# A minibinder against bacterial ribosome-binding factor A

The target was bacterial ribosome-binding factor A.

Target sequence: MSFRIQKVNSLIKEQIAEILTRELNLKSGVFLTIVKVDTTKDLRYTRIFISVFPEGDRKYVLTALKNEKINIQKILHNKLHLKIMPKVIFKLDTTEAEADKIEKILRKIKKEDK

Starting binder sequence: DPLPPGASATIRLVPTDDPREYQARPLLRYRRNGEPRLTLGPARVPRTANARRDAERAMLEFARRVLQ

In silico complex, binder last:
């Protein structure tokens, strides 16, 4: 991965977190972690991998993100000044946390779940 | 209890429907296995003169659990 894409990923990761603190109205007691960000070389797509605790709130968080997705992308675009505005895709992270494999199956594919 | 080296946090306070509470919206920046991570974890705090201090304490407790 080129240093340009690494820089873009780092910038998006920070900006998305800041945007979410302002724009995402999560109920108290829910934790949302931004684990990693992966942007395609052509800058058309950015996958934002999240983890959620408690696990029972995963669908709640994904729904809240879906409902704010257009607004989040608009704000991000205004901050980044990129030639091509990447589409943001929120996905559950499947790293070493227990039940990762079960969670991946429930998502059906790697890209996203409703 | 201060945050460990390399971790930092910011906190926003947002009014709730309950006039006796704010929602504290901390954003914790840290590393896990060398990877930068950012975690949001809203929590309720009383609307008192100590609200910011209470929010910081709640964030530190959250950070302790996350970083353990």
């Amino acid at each position: 991965m080129s240093f340009r894409i690494q820089k873009v990923n780092s910038l998006i990761k920070e900006q998305i977190a800041e945007i979410l603190t302002r724009e995402l109205n999560l109920k108290s007691g829910v934790f949302l972690t931004i684990v990693k960000v992966d942007t395609t070389k052509d800058l058309r797509y950015t996958r934002i991998f999240i983890s959620v605790f408690p696990e029972g709130d995963r669908k709640y968080v994904l729904t809240a993100l879906k409902n704010e997705k257009i607004n989040i992308q608009k704000i991000l675009h205004n901050k980044l000044h990129l030639k091509i505005m990447p589409k943001v895709i929120f996905k559950l992270d499947t790293t070493e946390a227990e039940a990762d494999k079960i969670e991946k199956i429930l998502r059906k594919i790697k890209k996203e779940d409703k | 209890d201060p945050l460990p080296p390399g971790a930092s946090a910011t906190i926003r306070l947002v009014p709730t429907d309950d006039p006796r509470e704010y929602q504290a919206r901390p954003l914790l920046r840290y590393r896990r296995n060398g990877e930068p991570r950012l975690t949001l974890g809203p929590a309720r705090v009383p609307r008192t003169a100590n609200a910011r201090r209470d929010a910081e304490r709640a964030m530190l407790e959250f950070a302790r659990r996350v970083l353990q």

Every structure and every effect on binding described here was predicted by computation, not measured.

## The paired strand and its neighbor

The first candidate carried R12K and T39I, and with them in place predicted binding fell sharply. Binder Arg12 had rested against target Thr21 and Arg22; lysine lost that packing and left a positive charge near Arg22. On the binder's third strand, which paired with a target strand, isoleucine still covered target Phe31 and Thr33 but had no hydroxyl to hydrogen-bond with Thr33. Either loss could have mattered.

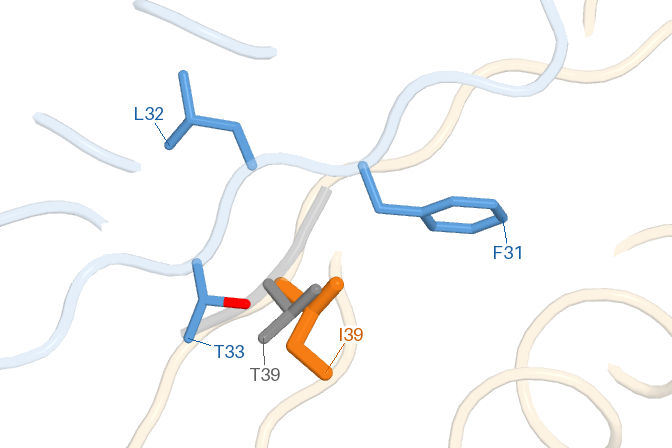
T39I is shown with the old side chain in gray, the new one in orange, and target Phe31, Leu32 and Thr33 in blue. The close-ups each come from a single predicted structure, whose polar contacts are dashed; a bond that most other predictions lack is treated as absent in the text.

With R29K and L40F, the modelled binder held the target less firmly. Binder Arg29, on the second strand, had formed salt bridges with target Glu14 and Glu18, whereas lysine reached only Glu14. Phenylalanine extended the packing of position 40 from target Leu20 and Thr21 to Leu24 and Leu26, but nearby hydrogen bonds to the backbone of target Leu26 and Gly29 disappeared.

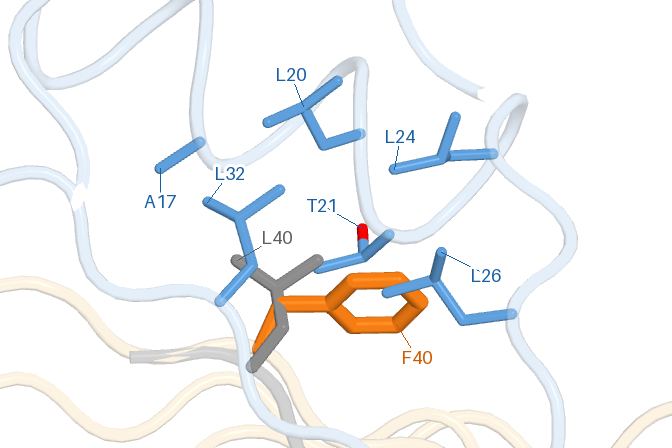
L40F is shown among target Leu20, Thr21, Leu24, Leu26 and Leu32.

With R25D and G41V, the binder was expected to bind far less avidly. Binder Arg25, on the second strand, had hydrogen-bonded to target Asn25 and the backbone of Thr21. Aspartate, short and unable to donate such bonds, hardly reached the target. Valine at position 41 only grazed target Phe31, much as glycine had, although its share of the loss could not be separated.

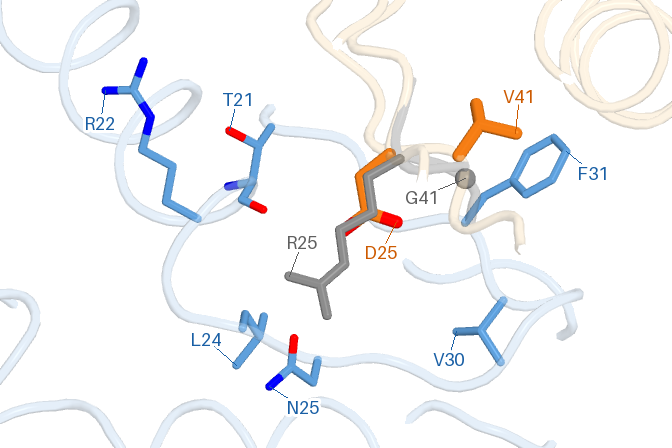
R25D and G41V are shown with target Thr21, Leu24, Asn25, Val30 and Phe31.

The result for R37K was that predicted binding held steady. This third-strand arginine had lain against target Thr33 and Val35, and lysine kept only the Val35 contact, suggesting that the other was dispensable. The starting design remained the incumbent.

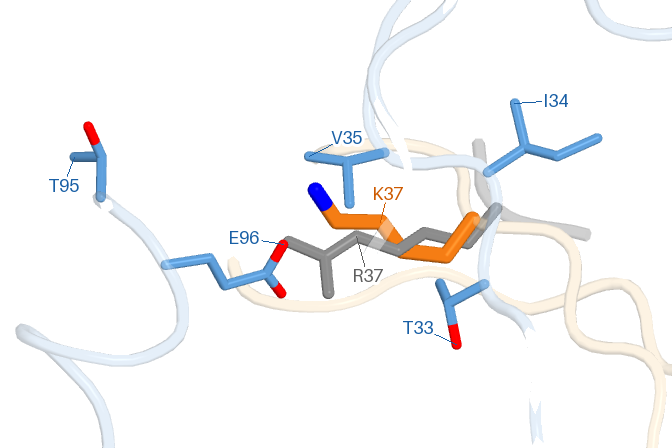
R37K is shown near target Thr33, Val35 and Glu96.

## Around the target's loop

The candidate with T39S and P42S was predicted to bind more tightly than the incumbent, and both edits were carried forward. Binder Ser39 preserved the hydrogen bond to target Thr33 while giving up contact with Phe31. Farther along the strand, binder Pro42 had touched target Leu26 and Ser28 and made a backbone hydrogen bond with Gly29; serine bonded to the backbone of Leu26 instead. Binder Val66 also gained contact with target Phe31. A hydrogen-bond donor, which proline lacks, may have suited this loop, but neither edit was tested alone.

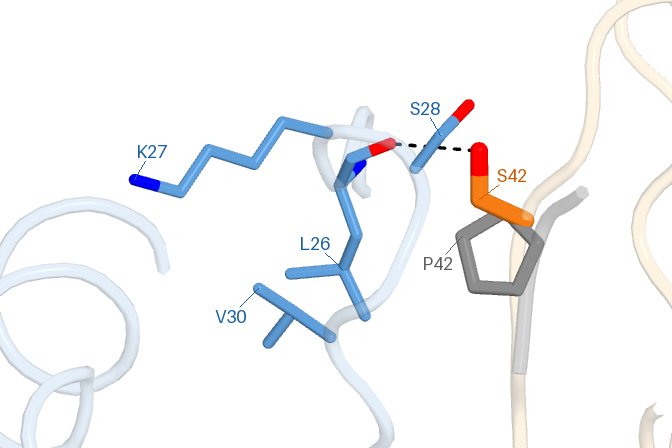
P42S is shown beside target Leu26, Lys27, Ser28 and Val30.

With P26F in place, predicted binding rose again, and this candidate became the incumbent. Neither proline nor phenylalanine at this second-strand position made lasting contact with the target. The flanking binder residues, Arg25 and Leu27, gained packing against target Thr21 and Glu18 respectively, while the third strand lost some. Proline fits poorly in most strands, so the benefit may have come indirectly through the binder's own sheet.

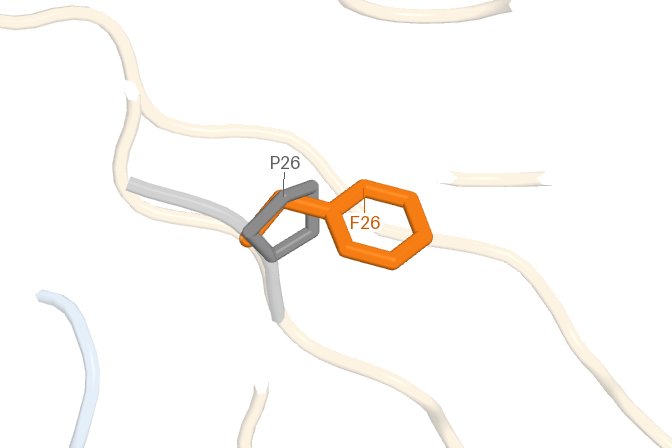
P26F is shown with no target residue close enough to be drawn.

With S42F and R65H, the binder held the target less firmly in the prediction. Phenylalanine exchanged the serine's hydrogen bond to the backbone of target Leu26 for nonpolar contact with Leu24 and Leu26. In the binder's helix, histidine leaned on target Phe31 as arginine had. The lost hydrogen bond was thus the more visible, though unproven, cause.

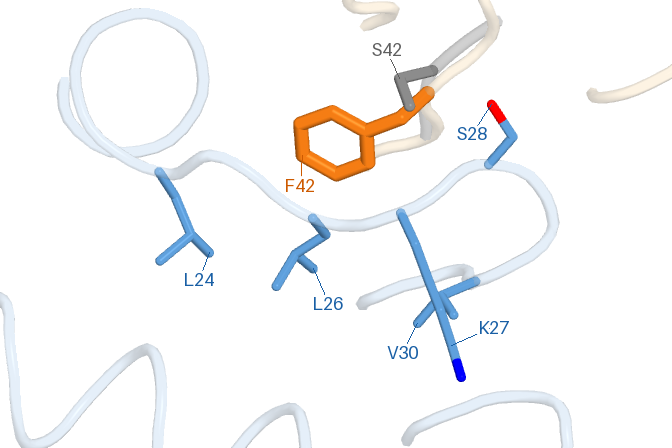
S42F is shown with target Leu24, Leu26 and Ser28.

With R29K and A43L, the binder was expected to bind much less avidly. Lysine again missed target Glu18, and leucine, on the third strand, merely brushed target Ser28 and Gly29. Elsewhere, binder Gln23 lost its hydrogen bond to target Leu26, and binder Arg65 and Val66 came away from target Phe31. This wider disturbance may explain the size of the decline.

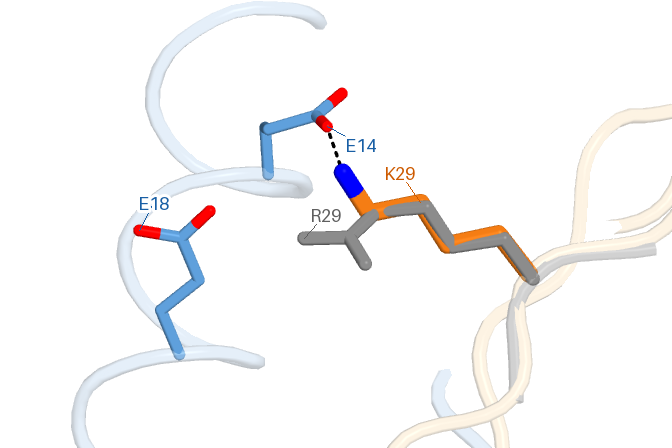
R29K is shown with target Glu14 and Glu18.

For R25Y and R32T, the upshot was that computed binding deteriorated. Binder Arg25 had hydrogen-bonded to the backbone of target Thr21 and Arg22, near the end of a helix, where exposed carbonyls generally welcome a positive group. Tyrosine engaged target Asn25 instead, and binder Gln23 lost its bonds to that loop. The threonine edit removed only a glancing contact with target Glu96.

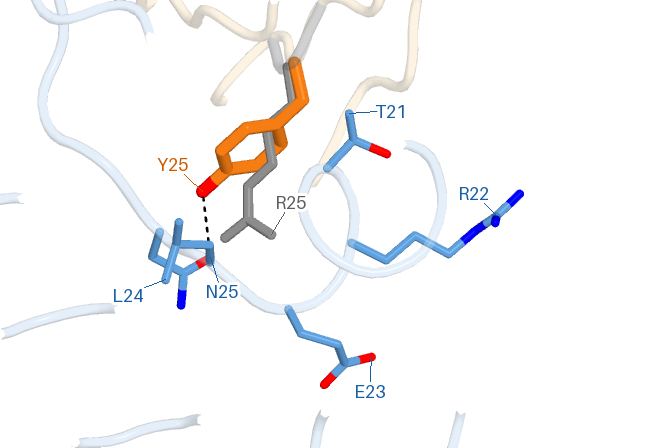
R25Y is shown beside target Thr21, Arg22 and Asn25.

## The target's helix and adjoining strand

The candidate combining R29K and S42F was predicted to bind less tightly than the incumbent. Both edits behaved as before: lysine gave up the salt bridge to target Glu18, and phenylalanine traded the hydrogen bond to target Leu26 for packing. The added nonpolar contact apparently did not repay the polar losses.

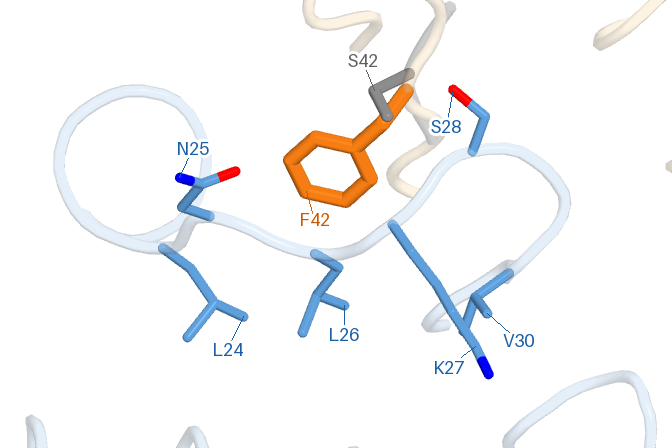
S42F is shown against target Leu24, Asn25, Leu26 and Ser28.

With L27A in place, predicted binding fell steeply. Binder Leu27 had covered Ala17 and Glu18 on the target's helix, whereas alanine touched only Thr21. Binder Arg29, although unchanged, lost its salt bridges to target Glu14 and Glu18. The leucine therefore seemed both to fill space against the helix and to support the neighboring charge pairs.

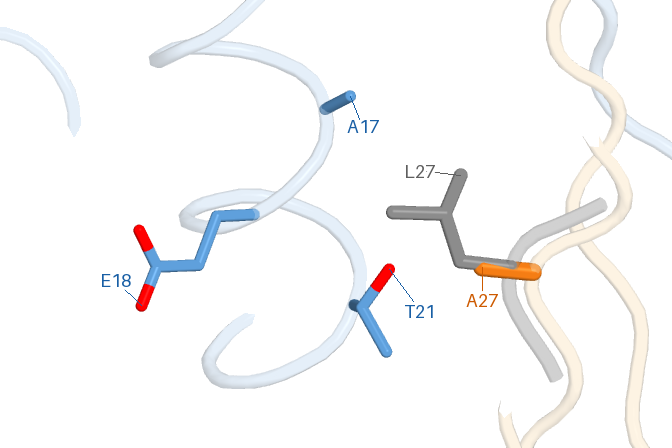
L27A is shown with target Ala17, Glu18 and Thr21.

With R37M and S39M, the modelled binder held the target far less firmly. In the incumbent, binder Arg37 touched target Thr33 and Val35 and formed a salt bridge with Glu96; methionine retained only Val35. Binder Met39 lay against target Phe31 and Thr33 without the serine's hydrogen bond. This echoed T39I, although a second edit again clouded the attribution.

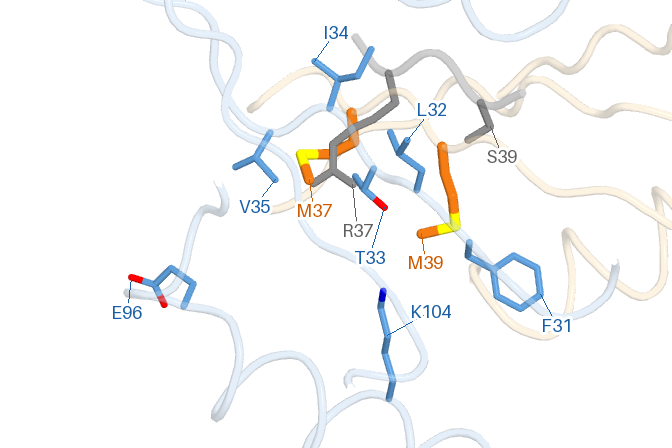
R37M and S39M are shown with target Phe31, Thr33, Val35 and Glu96.

With L40V, the binder was expected to bind about as before, and the incumbent stayed. Valine touched target Thr21 and Leu32 in place of Leu20, and the backbone hydrogen bond with Leu32 survived. The site appeared to accept a smaller aliphatic side chain.

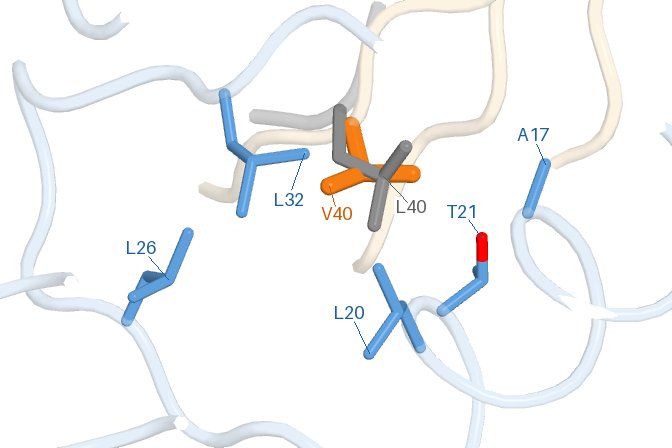
L40V is shown among target Leu20, Thr21 and Leu32.

The finding for L38H was that predicted binding held steady, so the edit was not kept. Like leucine, histidine sat against target Lys13 and Ala17 and maintained the backbone pairing with Ile34. It added packing on Ile34 and a hydrogen bond to target Glu14, gains perhaps offset by the cost of taking a polar ring out of water.

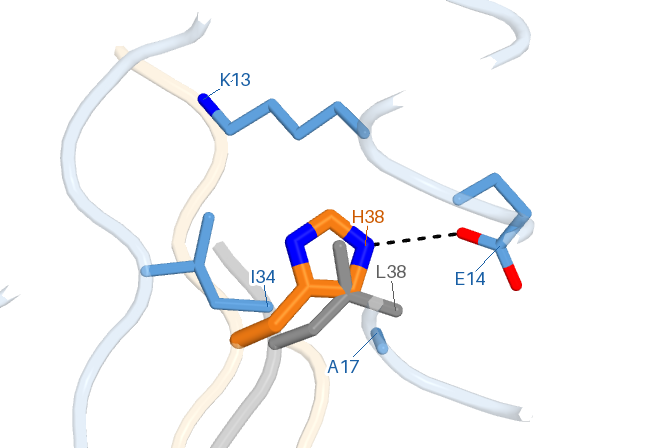
L38H is shown with target Lys13, Glu14, Ala17 and Ile34.

The candidate with R25K and R37F was computed to bind about as tightly as the incumbent and did not replace it. Lysine preserved the positive charge and the bonds to the backbone of target Thr21 and Arg22, adding others to Leu24 and Asn25. Phenylalanine covered target Thr33 and Val35 without the salt bridge to Glu96. That bridge thus looked dispensable, which cast more suspicion on S39M in the earlier pair.

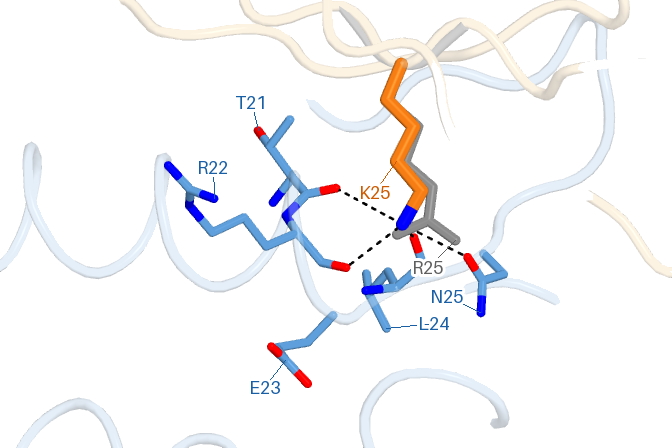
R25K is shown beside target Thr21, Arg22, Leu24 and Asn25.

## The binder's helix and third strand

With F62R in place, predicted binding fell. Phe62, in the binder's helix, had rested on target Phe31. Arginine still reached that ring, but binder Arg65 moved from it to target Phe53. An aromatic partner probably suited this nonpolar patch better than a flexible, charged one.

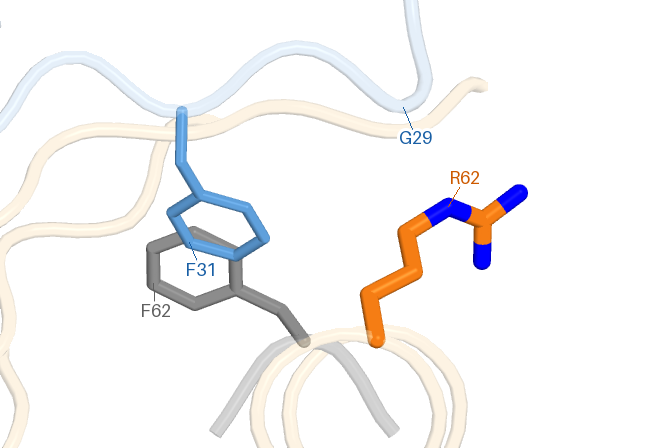
F62R is shown with target Gly29 and Phe31, the old binder being laid onto the new pose.

With L40M, the modelled binder held the target about as firmly, and leucine was retained. Methionine kept the contact with target Leu20 and the backbone bond with Leu32, and added packing against Leu32 and Ile34. As with valine, a different aliphatic shape was tolerated without evident benefit.

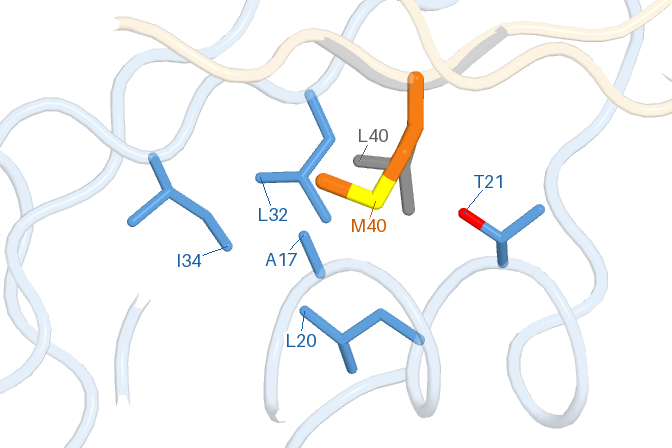
L40M is shown among target Leu20, Leu32 and Ile34.

With A43Q and R65M, the binder was expected to bind much as before, and neither edit was adopted. Glutamine formed a hydrogen bond with target Ser28, which alanine had scarcely reached. Methionine took over the arginine's contact with target Phe31, suggesting that binder position 65 did not need a charge.

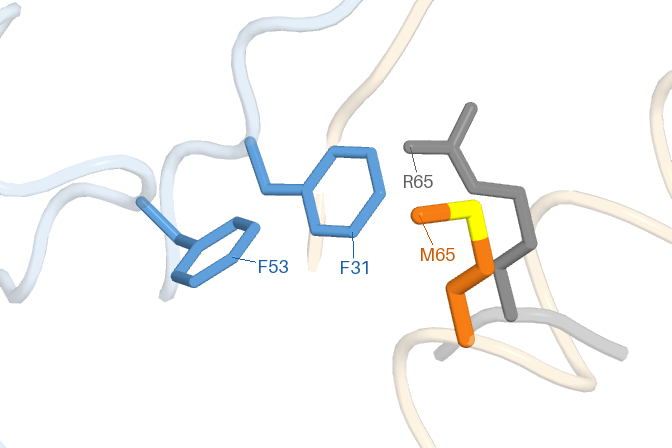
R65M is shown with target Phe31 and Phe53.

For L38Q and S42K, the outcome was that predicted binding deteriorated greatly. Glutamine kept the contact with target Ala17 and the pairing with Ile34, but replaced packing on Lys13 with a hydrogen bond to its backbone. Binder Lys42 only skimmed the target's loop, and both it and binder Gln23 were left without bonds to target Leu26. Weakening both ends of the strand together may have been especially costly.

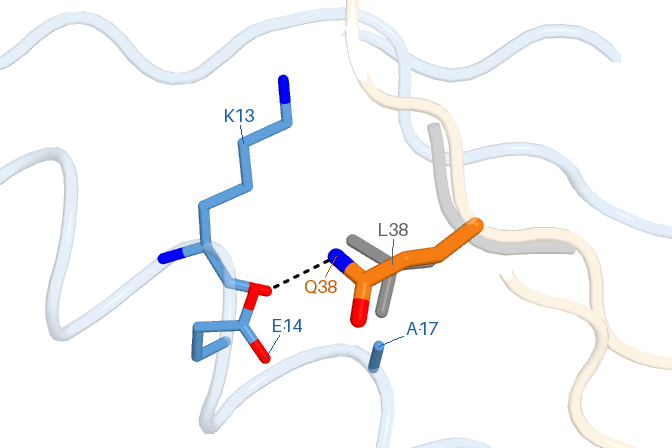
L38Q is shown with target Lys13, Glu14 and Ala17.

## The whole interface

The best design overall carried T39S, P42S and P26F. It was predicted to bind far better than the starting design, and its interface was modelled with confidence.

Final binder sequence: DPLPPGASATIRLVPTDDPREYQARFLLRYRRNGEPRLSLGSARVPRTANARRDAERAMLEFARRVLQ

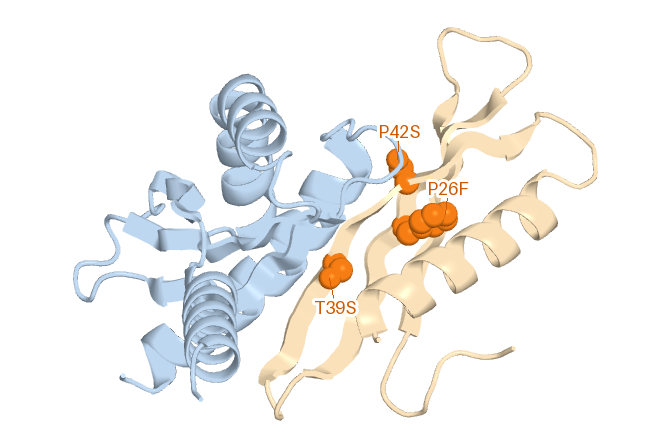
The final complex is shown with the target in pale blue, the binder in pale orange, and the side chains from P26F, T39S and P42S as orange spheres.

The predictions favored a binder strand paired with target Ile34 and Leu32 through positions 38 and 40. Leucine or histidine served at 38, and leucine, valine or methionine at 40. They also favored small hydroxyl-bearing residues at binder positions 39 and 42, bonding to target Thr33 and the backbone of Leu26, although that evidence came from paired edits.

Along the target's helix, the preferred binder residues were Leu27 for packing, Arg29 to span target Glu14 and Glu18, and arginine or lysine at 25 to meet the backbone. Binder Phe62 suited target Phe31, and phenylalanine outperformed proline at binder position 26 without steady target contact. Binder positions 37 and 65 appeared more permissive.

The clearest things to avoid were shrinking binder Leu27 to alanine and replacing Phe62 with arginine, each of which weakened predicted binding alone. Paired edits also cautioned against lysine at 29, aspartate or tyrosine at 25, and large side chains at 39 or 42. Additional contacts did not by themselves ensure a better prediction.